Edits to a minibinder against a DUF6888 domain-containing protein

The target was a DUF6888 domain-containing protein from Oscillatoriophycideae.

Target sequence: MPTDAQLRCLYRIAYQLTYLMFQPIQLICIDGRTQNLFILAGQEEEIEFEIAPGWGGAVMSQIDYTAIMSDQELRRYFLNHREDQAAFVAYLARRRERKRPVITTVNDPDFDAKILTAIRQQL

Starting binder sequence: MEKSIEEVFAEVHKTASEKYLKEGMTKEELLVDILNSIFKNYPKEPSPEELDEMEDKFVSMFKAIEKLR

Predicted starting complex, target first:
Amino acid sequence: MPTDAQLRCLYRIAYQLTYLMFQPIQLICIDGRTQNLFILAGQEEEIEFEIAPGWGGAVMSQIDYTAIMSDQELRRYFLNHREDQAAFVAYLARRRERKRPVITTVNDPDFDAKILTAIRQQL
Amino acid sequence: MEKSIEEVFAEVHKTASEKYLKEGMTKEELLVDILNSIFKNYPKEPSPEELDEMEDKFVSMFKAIEKLR
């Protein structure tokens, strides 16, 4: 179950995507290990966000997918098999190895501006 | 002939509840359905005050529907 903070953050990101940037929301997933929300958006699925519940969690250990598939193949496989939690966890593990800084939090007075900038950077 | 925020959220609540109960949606699918339905049925850009109201209603709606299992 997403926390209130995660739901509020999700709504505001969705608002920015829809009303300000006119980008479709393609997918929302819950990572069962970290409880993070993952958001995929954009016509070519190029926009990604993760929303933490304020609890740090390690990404799950490796699965066969990481040994066999390229990053793009794994992403494509996951998008076609959205119920496959192991593929989802593997995709997030590869994404996190790229060390993405925390962009903002729901209580940041500059939240909306920072989200809008992040959306523009991913286009 | 604009729908009010209250009318939009009432319509979305009813429709999403019916889908969630009858179609066996996951929580993730429910989130996407609610968000898309709100934005489709209220296409007007909300004022800051309206955005705060819509955010509160969204959180309450998701929690209420999710409890229906």

All structures and outcomes described here were predicted computationally, and none was tested by experiment.

The first mutant combined F9L in binder helix 1, where F9 grazed target Y11, with L31E in helix 2, where L31 lay against target L10 and I28. The modelled interaction became much weaker, and no reliable pose emerged. Placing a carboxylate against aliphatic side chains was probably costly, although the two edits were not separated.

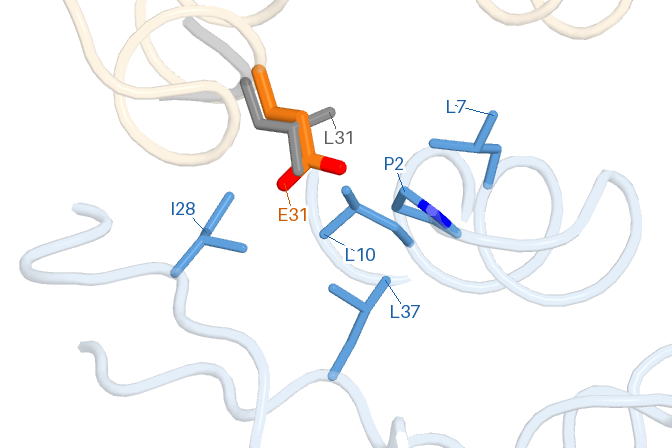
Binder edit L31E near target L10 and I28, with the old side chain in gray, the new one in orange and target residues in blue. Each close-up shows one of several predicted models, with close polar atoms joined by dashes; the text follows the consensus of the predictions, so the two can differ.

F58V and E66M altered helix 3 of the starting design, where F58 contacted target L7 and Y11, and E66 contacted target M1. Together they greatly weakened the modelled interaction. V58 reached only Y11, while M66 added target P2 and binder F62 lost M1. Valine may have left unfilled the space that the ring had occupied.

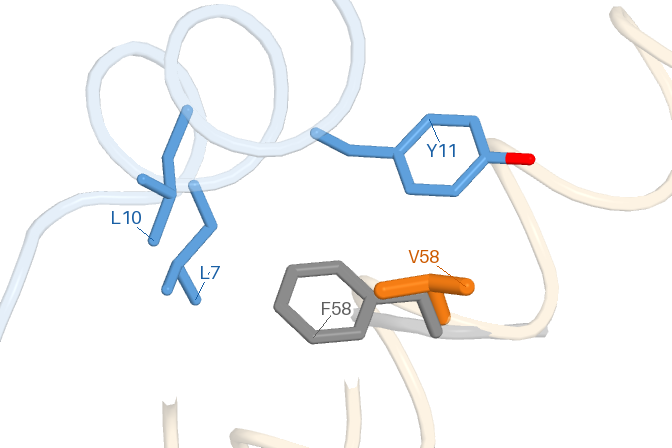
Binder edit F58V beside target L7, L10 and Y11.

E55H replaced a helix 3 glutamate that rested against target R8, Y11 and R12 and formed a salt bridge with R8. The modelled interaction weakened. H55 retained only Y11, suggesting that a largely neutral ring was a poor substitute for an acid beside the arginines.

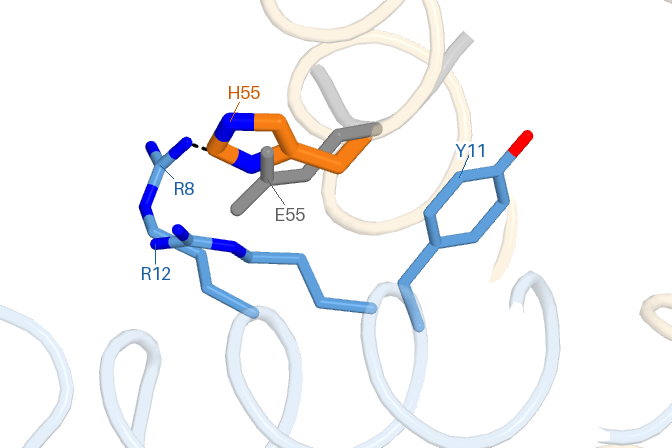
Binder edit E55H beside target R8, Y11 and R12.

In the binder loop between helices 2 and 3, E45I changed a residue that only brushed target Y15, Y19 and L20. The modelled interaction was essentially unchanged, and the parent was kept. I45 settled against Y19, but this peripheral contact apparently added little.

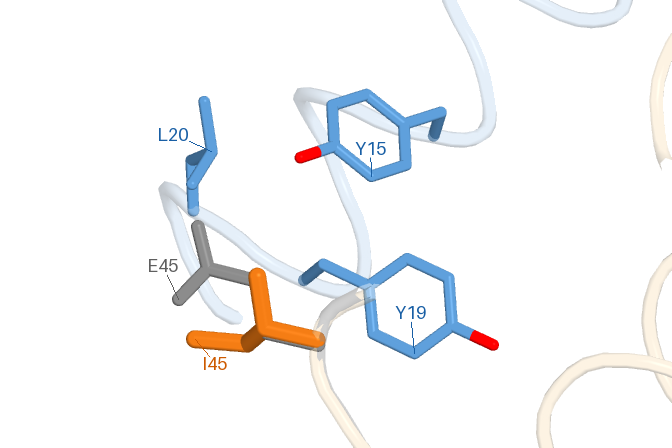
Binder edit E45I near target Y15, Y19 and L20.

F9V and L31Q returned to the binder residues that skimmed target Y11 and lay against target L10 and I28, respectively. The result was a far weaker modelled interaction, with no dependable pose. Since glutamine is neutral, charge alone could not explain both mutants at these positions. Either polarity at 31 or loss of the ring at 9, which may support the binder's fold, could.

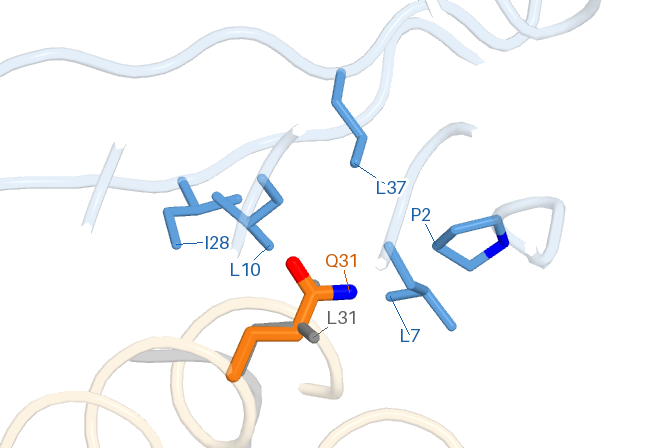
Binder edit L31Q near target L10 and I28.

The next mutant paired K44Y, at a loop residue in marginal contact with target Y19, with L51N, at a helix 3 residue lying against target Y11 and Y15. The modelled interaction grew stronger, and this mutant became the parent. Y44 stayed marginal, whereas N51 kept both tyrosine contacts and hydrogen-bonded to Y11. Binder E45 also gained a hydrogen bond to Y15, while binder L35 and M54 lost contact with Y11. Polar partners for the tyrosines plausibly helped, though neither edit was tested alone.

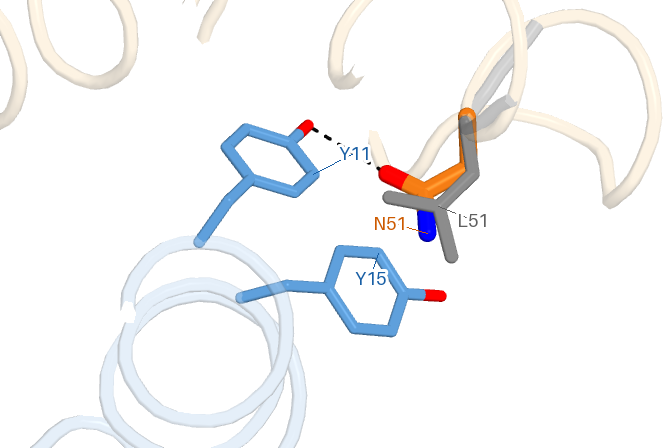
Binder edit L51N beside target Y11 and Y15.

F58Q exchanged the binder ring lying on target L7 and Y11 for an amide. This single edit sharply weakened the modelled interaction. No pose could be assigned with confidence, consistent with a site that needed a broad nonpolar surface.

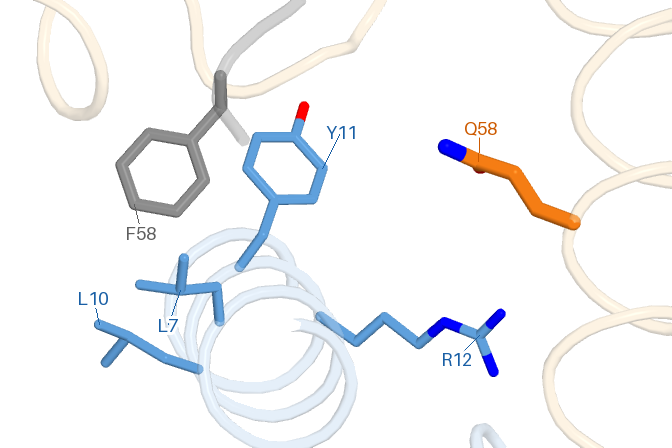
Binder edit F58Q, laid onto the parent's pose, near target L7, L10, Y11 and R12.

F58Y added a hydroxyl to the same ring, again starting from its contacts with target L7 and Y11. The modelled interaction held steady, and the edit was not retained. Y58 kept Y11 but lost L7, while binder L31 gained target P2 and binder L35 regained Y11. A ring of similar size thus seemed more important than the L7 contact itself.

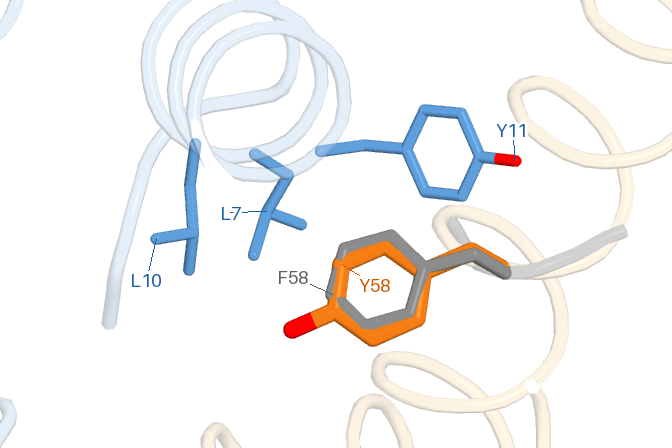
Binder edit F58Y beside target L7, L10 and Y11.

E55Y and V59D were made together in helix 3. In this parent, E55 touched target Y11 and formed salt bridges with target R8 and R12, while V59 contacted target L7 and R8. A much weaker modelled interaction followed. Y55 touched R8 and Y11 without salt bridges, and D59 sat near the like-charged target D4. The binder also lost the D56 salt bridge to R8, N51 packing against Y11 and F58 packing against L7. Lost charge pairing and new repulsion probably both contributed.

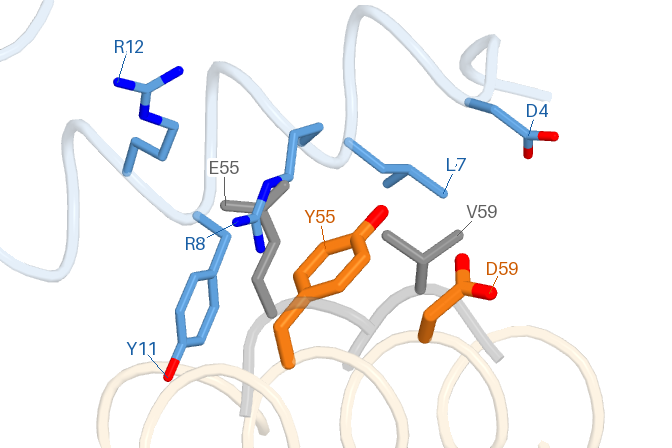
Binder edits E55Y and V59D near target D4, L7, R8, Y11 and R12.

Another mutant carried E28K, E55D and E66L. Binder E28, in helix 2, lay along target strand residues I28, C29 and I30 and hydrogen-bonded to the I30 backbone; E55 paired with target R8 and R12, and E66 touched target M1. The modelled interaction weakened substantially. K28 kept only C29, and D55 formed no salt bridge, perhaps being too short. L66 added target P2 and I30, but among other shifts binder E29 approached the like-charged target E83. The lost polar bonds offered a likely explanation, without singling out one edit.

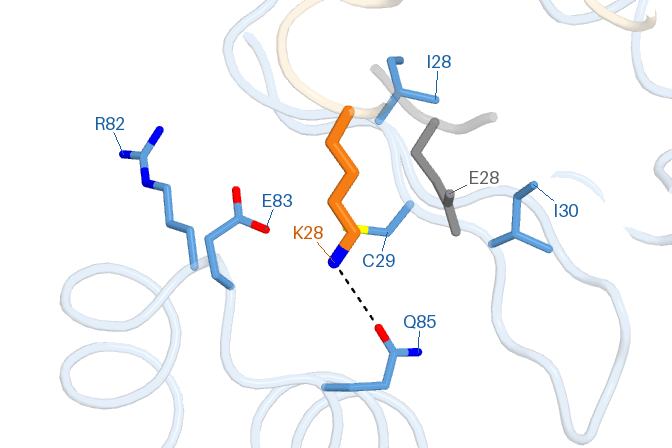
Binder edit E28K near target I28, C29, I30, R82 and E83.

E28R changed the same strand-contacting glutamate, alongside P43H at a loop proline that scarcely reached target Y19. Here the modelled interaction fell far below the parent's. R28 touched target I28 and R82 and lacked the bond to I30, while H43 remained peripheral. Neither lysine nor arginine can accept a hydrogen bond from a backbone amide, which may explain both mutants at position 28, although removing the proline could also have mattered.

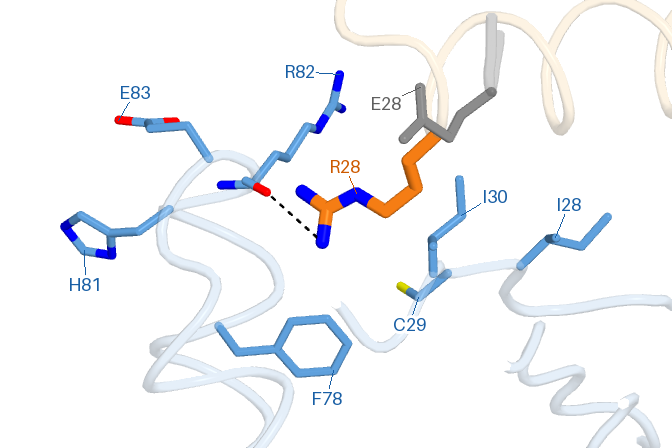
Binder edit E28R near target I28, C29, I30 and R82.

F62Y modified the helix 3 ring that covered target M1, P2 and L7. It made no appreciable difference to the modelled interaction, so the parent stood. Y62 kept P2 and L7 but released M1, and binder V32 gained target L27. The site apparently had room for a hydroxyl but little use for it.

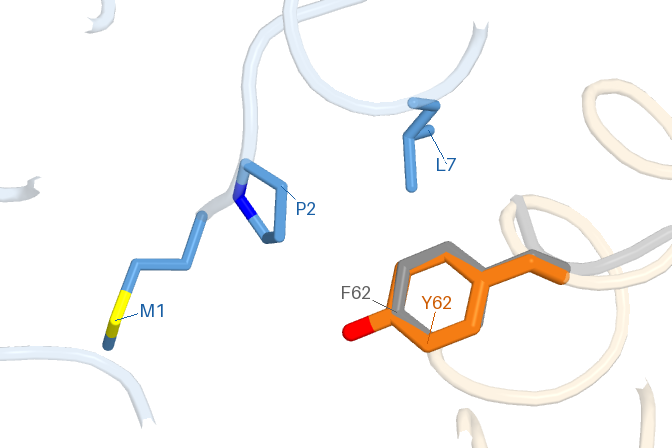
Binder edit F62Y beside target M1, P2 and L7.

K27E, N36H and E45K were introduced together. In binder helix 2, K27 and N36 had only glancing contact with target M1 and I25, respectively, while E45 hydrogen-bonded to target Y15 and touched Y19. The modelled interaction strengthened, and all three edits were carried forward. E27 remained marginal, H36 hydrogen-bonded to the I25 backbone, and K45 gave up the Y15 bond but lay across Y15, Y19 and L20. The new backbone bond or the reach of the lysine's long hydrocarbon chain could have been responsible.

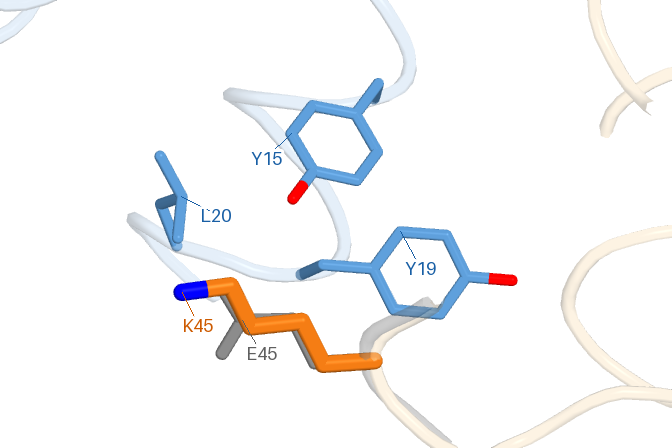
Binder edit E45K beside target Y15, Y19 and L20.

E6D shortened an acid in binder helix 1 that had no persistent contact with the target. The modelled interaction became stronger, making this mutant the parent. D6 made no lasting contact either, so the contacts did not explain the gain.

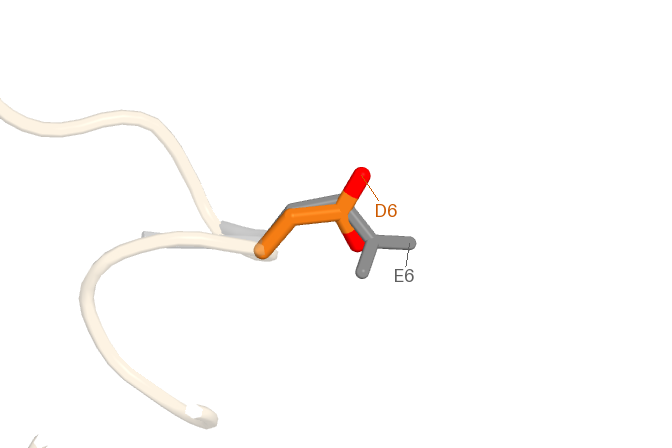
Binder edit E6D, with no target residue close enough to be drawn.

Y42I and P46A both fell in the binder loop, where the Y42 backbone hydrogen-bonded to target Y19 and P46 rested on target Y15 and Y19. The pair left the modelled interaction far weaker. I42 preserved the backbone bond, while A46 traded the proline's packing for a backbone hydrogen bond to Y15. Binder F39 gained Y15, and binder K63 lost target L7. The two original rings may have held the loop in shape against the target's tyrosines.

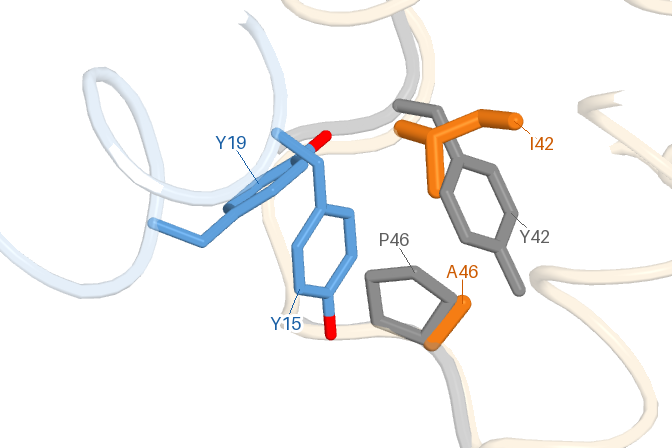
Binder edits P46A and Y42I near target Y15 and Y19.

F58W, V59L and E66Q changed helix 3 residues that contacted target L7 and Y11, L7 and R8, and M1, respectively. The modelled interaction was greatly weakened. W58 added target L10 and a hydrogen bond to the L7 backbone, L59 shifted from R8 to target D4, and Q66 kept M1. However, binder E28 lost its packing on target I28, and binder K63 lost M1 and L7. The bulkier side chains may have displaced neighbouring parts of the interface.

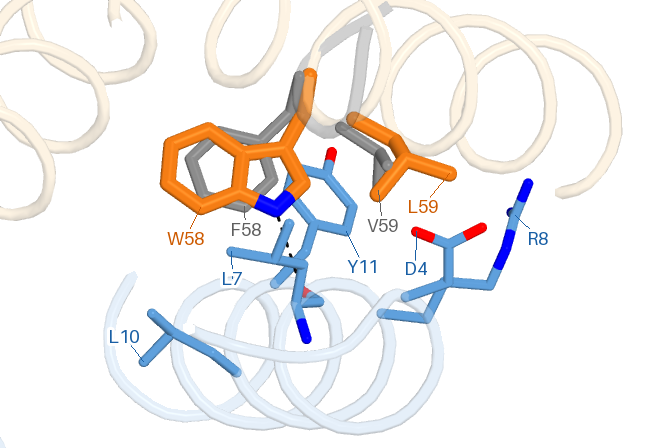
Binder edits F58W and V59L near target D4, L7, R8, L10 and Y11.

The best design overall carried E6D, K27E, N36H, K44Y, E45K and L51N. Its predicted interface was confident, and its modelled interaction was far stronger than that of the starting design.

Final binder sequence: MEKSIDEVFAEVHKTASEKYLKEGMTEEELLVDILHSIFKNYPYKPSPEENDEMEDKFVSMFKAIEKLR

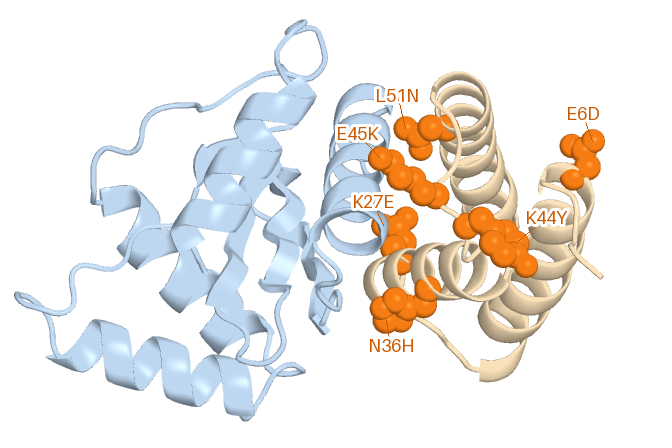
The final complex, with the target in pale blue, the binder in pale orange and side chains that differ from the start as orange spheres.

The predictions favored a binder that covered target L7, L10, Y11, A14 and I28 with nonpolar side chains. The clearest requirement was phenylalanine or tyrosine at binder position 58, and either ring also served at 62. Binder L31 and V59 appeared worth keeping, on evidence from combined edits, while V32, L35 and F39 completed this surface but were never varied.

Around that surface, the predictions favored binder E55 against target R8 and R12, and binder E28 at the target I30 backbone. Binder N51, H36 and K45, facing target Y11, I25 and Y19 respectively, arrived in improved mutants, though none was isolated. The predictions also argued for keeping binder F9 and the loop residues Y42 and P46. They disfavored glutamine at 58 and histidine at 55 and, less certainly, polar residues at 31, positive charge at 28, other substitutes at 55, an acid facing target D4, and valine or tryptophan at 58.